The target is a STAS domain-containing protein from Shewanella, and the sequence used here may be one domain of it: MLEFVTQGDRCKLVGELSQQAVVQHWPKVDGLIGNQVNNLDLSGLIYSDTAGIALLIHLCGLATQAGRTLTLHSAPAQLQKLIGLYDLQDFFVEEAQ

The binder is a nanobody (VHH) of 125 residues, which starts as: QVQLVESGGGSVQAGGSLRLSCAASGTTLSTYNMGWFRQAPGKEREGVAALFTLFGLTYYADSVKGRFTVSLDNAKNTVYLQMNSLKPEDTALYYCAATSRRSGLSFRPGKYDYWGQGTQVTVSA

In silico complex, binder last:
């Protein structure tokens, strides 16, 4: 299960960011995290696959298209392995917001 | 050595269409993120479209949404910009640009490492 916990300009993702979750959320991706959210906290993710990574990148792209920057924070170790595999390190940051 | 060559520019009346091509050599485009940019006389270069090639994701500036489409032909190692419903304000020198996949998606020219020479698009009223 994947949950979105929004507080102000931050949204924490909790649970599994899998292909199943992506298929469930993709049809409404434009409104998935709210226009006020500029920071995604990934520390609550226990799993992700390639579809999950694609969703995260797409959210960043939608923000860029809207003239905003969406920053991805605190990717856990399992996700860091996928980030390294696809050479996506610069999409992800460790800095506090 | 990465080389990008644009083609397909020209003159067209308002409402017309053009397709720009950006052929790459010295690399495989699927390992880069791509951008299309334009620069009108007296203006700064501005981002028009962005392509995240790994997942085929495309993004557009507000001024061109619904009229322009980016696509990639991996077999030809070529990125296209299909421009429909052209307006006089679309007149500009159009550039394709590439940057490493890790550098993210951006409409900012400074984020791109490789540039083509540009192709002129002129749209008459």
């Amino acid at each position: 299960m994947l949950e979105f916990v929004t507080q102000g300009d931050r949204c924490k993702l909790v649970g599994e960011l899998s292909q199943q979750a992506v298929v469930q959320h993709w049809p409404k991706v434009d409104g998935l995290i709210g226009n006020q959210v500029n920071n995604l906290d990934l520390s609550g993710l226990i799993y992700s696959d390639t579809a999950g990574i694609a969703l995260l990148i797409h959210l960043c792209g939608l923000a860029t298209q809207a003239g905003r920057t969406l920053t991805l924070h605190s990717a856990p170790a399992q996700l860091q392995k996928l980030i390294g595999l696809y050479d996506l390190q610069d999409f992800f940051v460790e800095e506090a917001q | 050595q990465v080389q990008l060559v644009e083609s397909g520019g020209g003159s067209v009346q308002a409402g017309g269409s053009l397709r720009l091509s950006c052929a790459a050599s010295g690399t495989t485009l699927s390992t880069y993120n791509m951008g299309w940019f334009r620069q009108a006389p007296g203006k700064e270069r501005e981002g028009v479209a962005a392509l995240f090639t790994l997942f085929g994701l495309t993004y557009y500036a507000d001024s061109v949404k619904g009229r322009f489409t980016v696509s990639l032909d991996n077999a030809k190692n070529t990125v296209y910009l299909q421009m429909n419903s052209l307006k006089p304000e679309d007149t500009a020198l159009y550039y394709c640009a590439a940057t490493s996949r890790r550098s993210g998606l951006s409409f900012r020219p400074g984020k791109y490492d490789y540039w083509g020479q540009g192709t002129q698009v002129t749209v008459s009223a």

Residues are numbered sequentially along each chain, not by an antibody scheme. All the structures are computer models, and every binding outcome is a prediction drawn from them, not a measurement.

The starting design rests on a largely helical surface, mostly through CDR2. Its F52 lies against target I57, L88 and F91, L54 against Y86, F55 against T50, I53, A54 and I57, and L57 against I57 and H58. Binder Y59 hydrogen bonds to target H58, while framework Y60 and K65 meet target Q65. From CDR3, R101 and R102 reach the target's stretch from Y86 to D90. Each step mutates the best design so far, called the parent, and is compared with it.

Step 1 changes F to V at position 55, and predicted affinity decreases sharply. The parent's ring spreads over target T50, I53, A54 and I57, whereas the variant cannot be placed on the target with confidence. Valine is nonpolar too, but is probably too short to cover this patch.

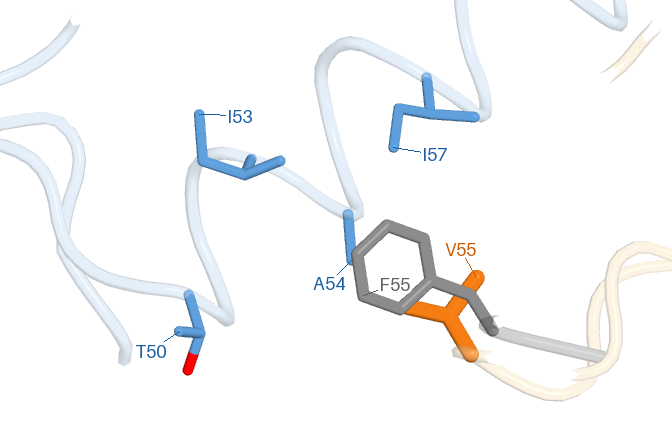
F to V at binder position 55 with target T50, I53, A54 and I57, showing the old side chain in gray, the new in orange and target residues in blue. Throughout, dashed lines are the polar contacts of just the one model drawn; a bond that most other predictions lack is treated as absent in the text.

Step 2, R to A at position 101, ranks worse. The arginine hydrogen bonds to the backbone of target Y86 and leans on L88. Alanine makes no lasting contact, and binder F52 also loses touch with L88, which suggests that the long side chain steadies this edge of the interface.

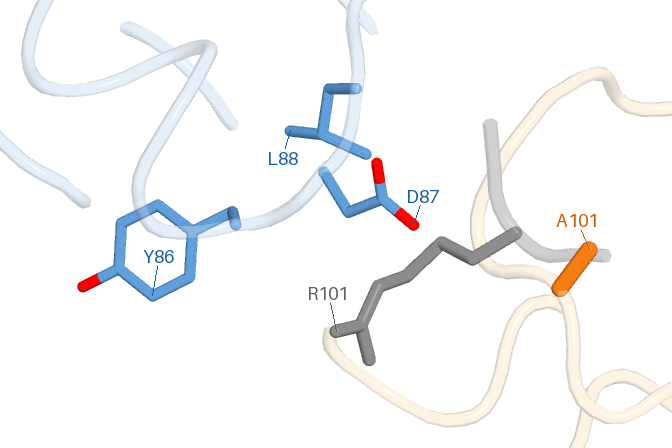
R to A at binder position 101, near target Y86, D87 and L88.

In step 3, Y to R at position 59 is predicted to weaken binding greatly. Tyrosine combines its hydrogen bond to target H58 with packing along H58, G61, L62 and Q65. Arginine yields no reliable model of the complex. It can donate hydrogen bonds, but a flexible, charged chain is presumably a poor substitute for a ring lying over the exposed helix at G61.

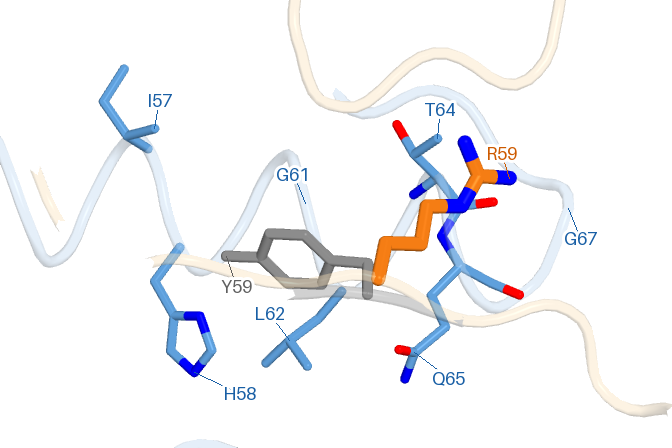
Y to R at binder position 59, overlaid on the parent's pose, with target H58, G61, L62 and Q65.

Step 4 makes F to H at position 55, which is far inferior by the score. No dependable pose replaces phenylalanine's packing on target T50, I53, A54 and I57. Histidine is aromatic, but its smaller, polar ring seems ill suited to a mostly hydrocarbon surface.

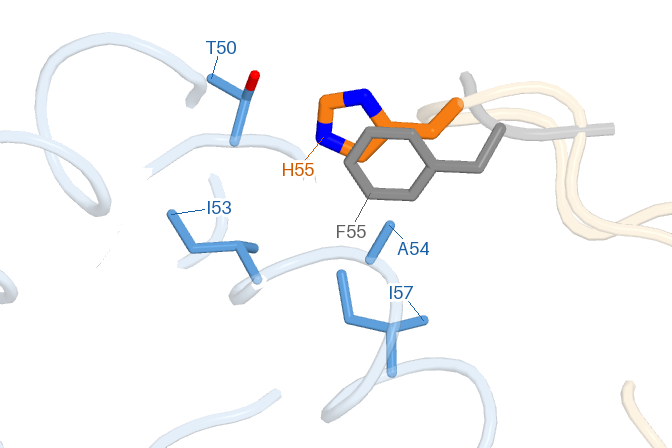
F to H at binder position 55, beside target T50, I53, A54 and I57.

With F to Y at position 52 in step 5, predicted affinity decreases. The ring keeps target I57 and F91 but loses L88, and binder F55 slips off T50. The added hydroxyl may be hard to accommodate among these nonpolar residues.

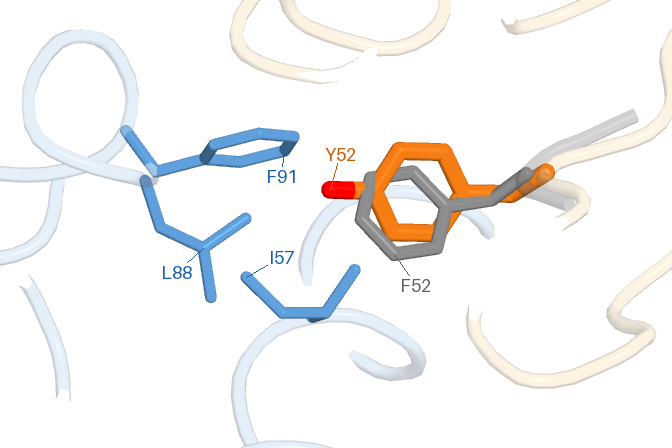
F to Y at binder position 52, with target I57, L88 and F91.

Step 6, R to P at position 102, is expected to hurt considerably. Arginine forms a salt bridge with target D87 and packs against D87 and D90, while proline touches L88 instead. Binder S103 gains a hydrogen bond to D90, but F52 loses L88 and R101 loses its bond to Y86. Proline both removes the charge and restricts the backbone, and either could contribute.

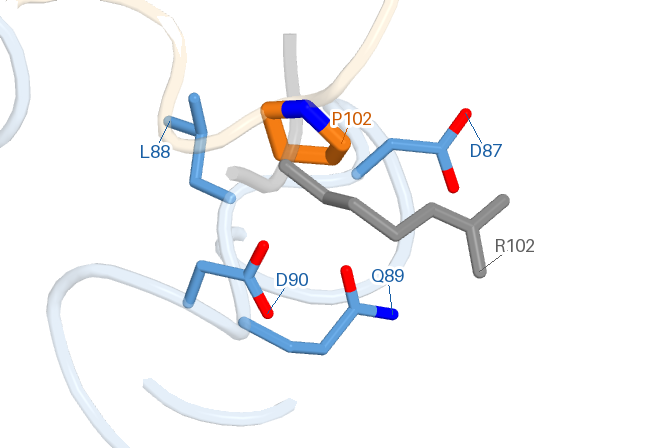
R to P at binder position 102, near target D87, L88, Q89 and D90.

Step 7 introduces F to I at position 55, and the variant ranks far worse. The ring's contacts with target T50, I53, A54 and I57 give way to an uncertain pose. Isoleucine is strongly hydrophobic, so the patch appears to need a broad, flat shape as well.

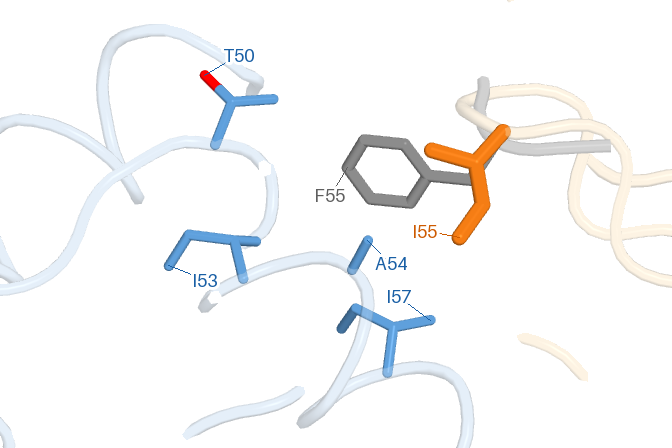
F to I at binder position 55, overlaid on the parent's pose, with target T50, I53, A54 and I57.

In step 8, L to R at position 54 lowers predicted affinity steeply. Both side chains rest on target Y86, but in the variant binder R101 no longer bonds to that residue's backbone. A second positive charge near R101 may disturb it, although the contacts hardly explain so large a drop.

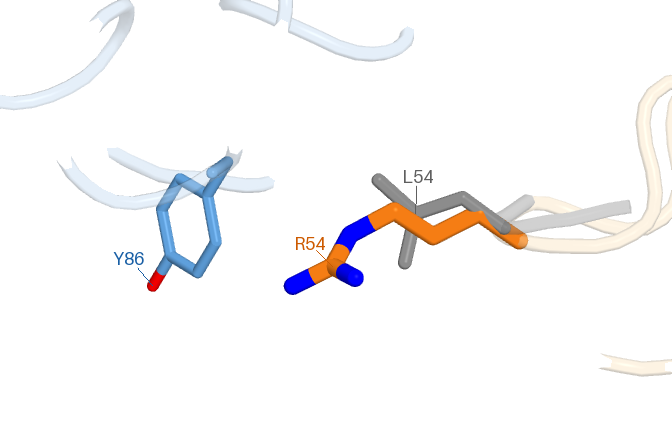
L to R at binder position 54, next to target Y86.

Step 9, F to P at position 107, is predicted to weaken binding severely. The phenylalanine only grazes target T64 and Q65, yet with proline the complex cannot be modeled confidently. Such slight contacts do not account for the result, which may reflect a change in the shape of CDR3.

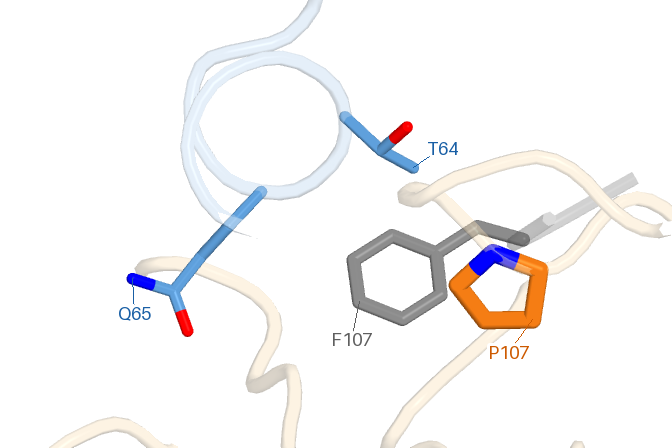
F to P at binder position 107, overlaid on the parent's pose, with target T64 and Q65.

Step 10 changes F to G at position 55 and is far inferior by the score. Nothing of the side chain remains to cover target T50, I53, A54 and I57, and no convincing pose emerges. Like valine, histidine and isoleucine, glycine lacks the large nonpolar face that this site seems to require.

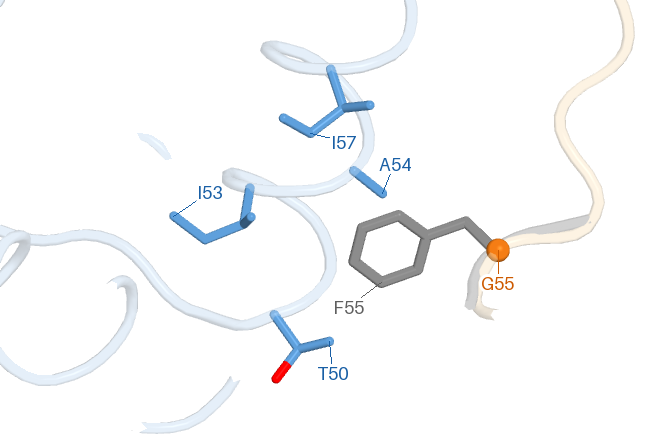
F to G at binder position 55, overlaid on the parent's pose, with target T50, I53, A54 and I57.

In step 11, G to R at position 104 increases predicted affinity. Glycine scarcely reaches target F91, whereas arginine packs against C60 and F91 and hydrogen bonds to the backbone of L70 and F91. Binder L54 also gains contact with target L88, and F107 settles on Q65. Arginine plausibly fits because its hydrocarbon stem lies along nonpolar groups while its tip reaches backbone carbonyls. This variant becomes the parent.

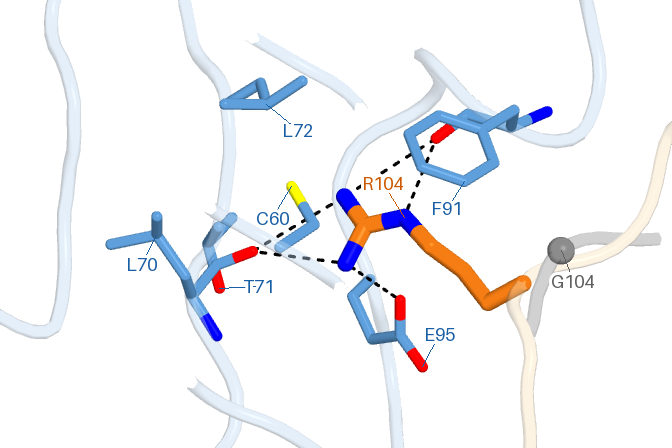
G to R at binder position 104, with target C60, L70, T71, L72, F91 and E95.

Step 12, L to I at position 105, ranks better. Leucine only brushes target T64, while isoleucine packs against it. The two are the same size, so the gain likely comes from shape, with branching nearer the backbone bringing carbon atoms up to the threonine. The new parent carries R104 and I105.

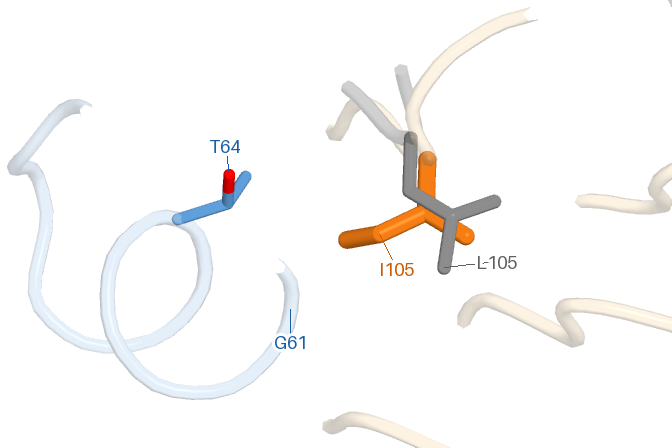
L to I at binder position 105, near target G61 and T64.

Step 13 makes L to I at position 57, and predicted affinity decreases greatly. In the parent, this leucine touches target W26, I57 and H58. Isoleucine keeps only H58, and a new bond from binder Y59 to the H58 backbone does not compensate. The same swap that suits position 105 seems here to cost the reach needed to span the site.

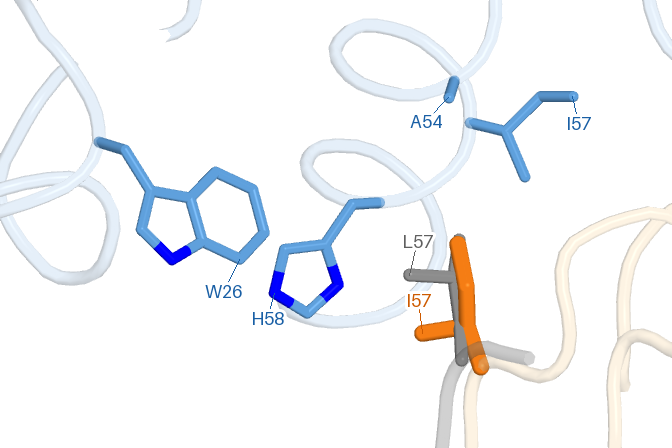
L to I at binder position 57, with target W26, A54, I57 and H58.

Step 14 combines L to V at position 54, Y to K at position 59 and R to Y at position 104, and ranks far worse. No trustworthy pose is found. In the parent, L54 only skims target Y86, but Y59 holds the helix from H58 to Q65 and R104 bonds to the backbone of L70 and F91. Losing either of these last two could be costly, though the blame cannot be divided.

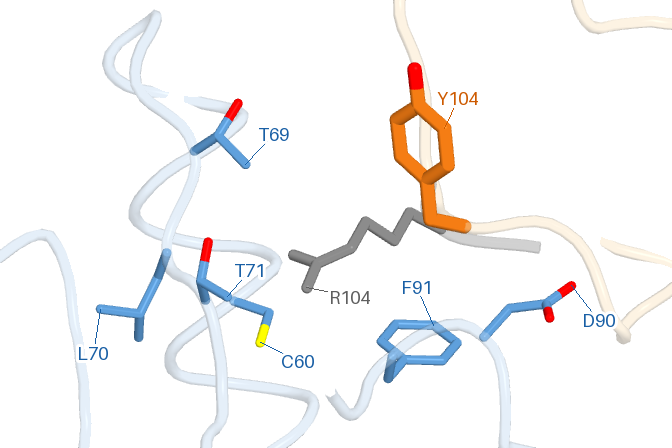
R to Y at binder position 104, overlaid on the parent's pose, with target C60, L70, D90 and F91.

In step 15, F to W at position 52 is expected to hurt badly. Phenylalanine in this parent packs on target I57 and F91, and tryptophan keeps both while adding L88, so the contacts do not explain the loss. Since tyrosine also ranks worse here, the space may tolerate nothing larger or more polar than phenylalanine.

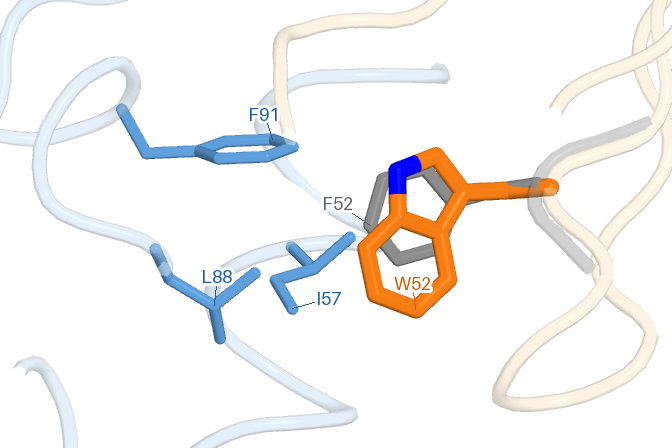
F to W at binder position 52, with target I57, L88 and F91.

Step 16 brings together T to N at position 31, L to F at position 57 and R to H at position 102, and is predicted to strengthen binding. Position 31, in CDR1, has no persistent contact before or after. Binder F57 keeps target W26 and H58 and trades I57 for A54, its ring perhaps suiting those aromatic neighbors. Where R102 only rests on target D87 in this parent, H102 also hydrogen bonds to its backbone. No single mutation can be credited, and all three pass into the new parent.

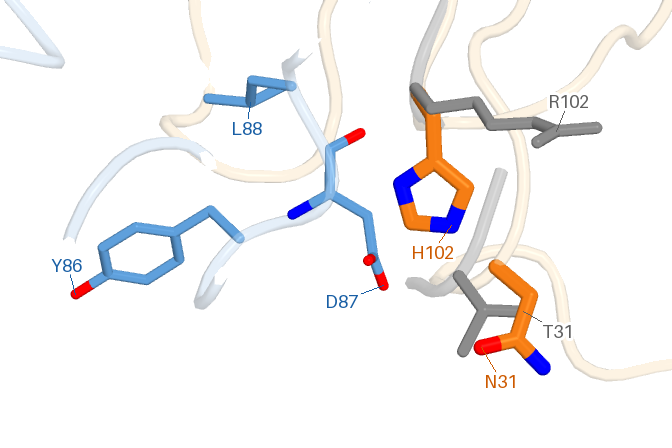
R to H at binder position 102 and T to N at position 31, with target Y86, D87 and L88.

Step 17 reverts F to L at position 57, H to R at position 102 and I to L at position 105, and is inferior by the score. Binder L57 exchanges target A54 for I57, R102 adds L88 but lacks the backbone bond to D87, and L105 all but leaves T64. The result agrees with steps 12 and 16 without separating the three effects.

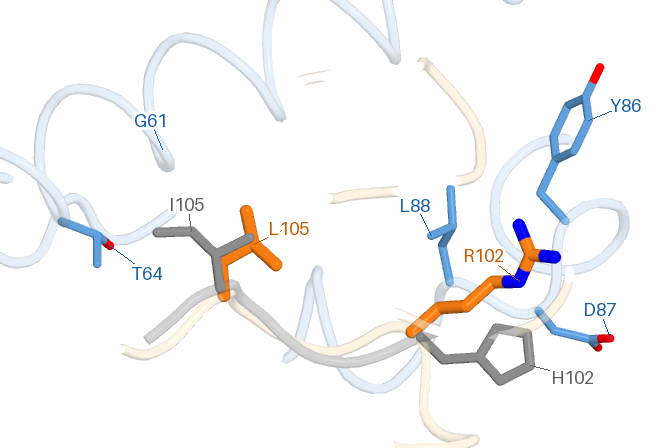
H to R at binder position 102 and I to L at position 105, with target G61, T64, Y86, D87 and L88.

In step 18, I to N at position 105 decreases predicted affinity markedly. Asparagine makes only glancing contact with target T64, and the change spreads along CDR3. Binder H102 loses its bond to D87, R104 its bond to L70, and F107 its packing on Q65. New contacts from H102 to L88 and from the R104 backbone to T64 do not offset this. Isoleucine's nonpolar, branched shape may help seat the whole loop.

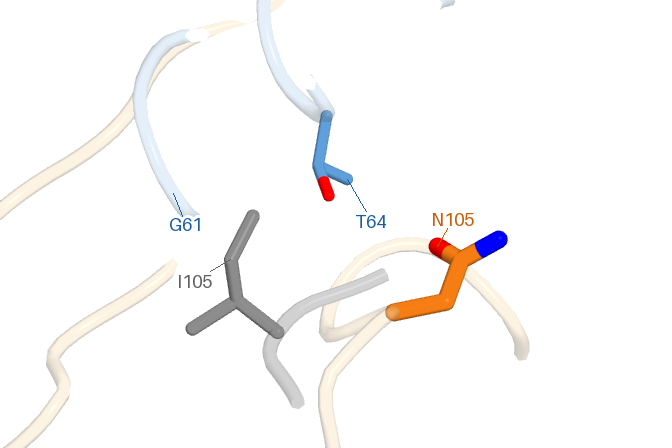
I to N at binder position 105, near target G61 and T64.

The best design overall is that of step 16, which differs from the start by N31, F57, H102, R104 and I105. It ranks far better than the starting design, and its interface is modeled with confidence: QVQLVESGGGSVQAGGSLRLSCAASGTTLSNYNMGWFRQAPGKEREGVAALFTLFGFTYYADSVKGRFTVSLDNAKNTVYLQMNSLKPEDTALYYCAATSRHSRISFRPGKYDYWGQGTQVTVSA

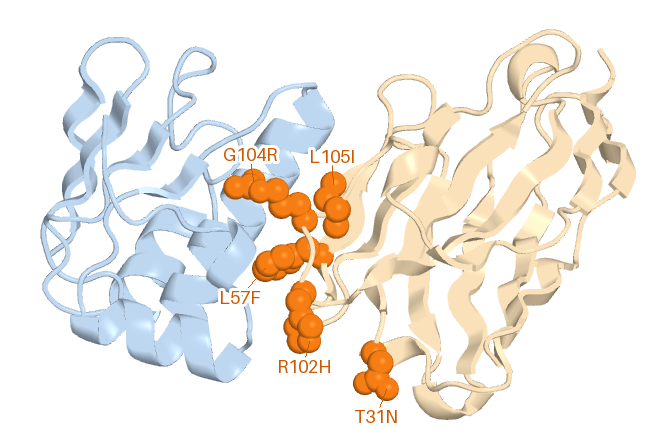
The whole final complex, with the target in pale blue, the binder in pale orange and the side chains that differ from the start as orange spheres.

For this target, the predictions favor an aromatic CDR2 laid across the helical face. They call for phenylalanine at binder position 55 over target I53, A54 and I57, phenylalanine at 52 against I57 and F91, and tyrosine at 59 to cover the helix and bond to H58. Position 57 needs the reach to meet target W26, which leucine and phenylalanine have, and leucine remains the choice at 54 beside Y86. Framework Y60 and K65 meet target Q65 throughout from start to finish as modeled at those two points, but are untested.

In CDR3, the predictions favor arginine at 104 to reach the backbone of target L70 and F91, isoleucine at 105 against T64, and the original phenylalanine at 107 by Q65. Histidine at 102 bonds to target D87, though its benefit is seen only alongside other mutations. R101 is preferred to alanine in the starting design, even though it makes no steady contact in the final one. The changes to avoid are smaller or polar residues at binder position 55, larger rings at 52, positive charges at 54 or 59, isoleucine at 57, asparagine at 105, and proline at 102 or 107.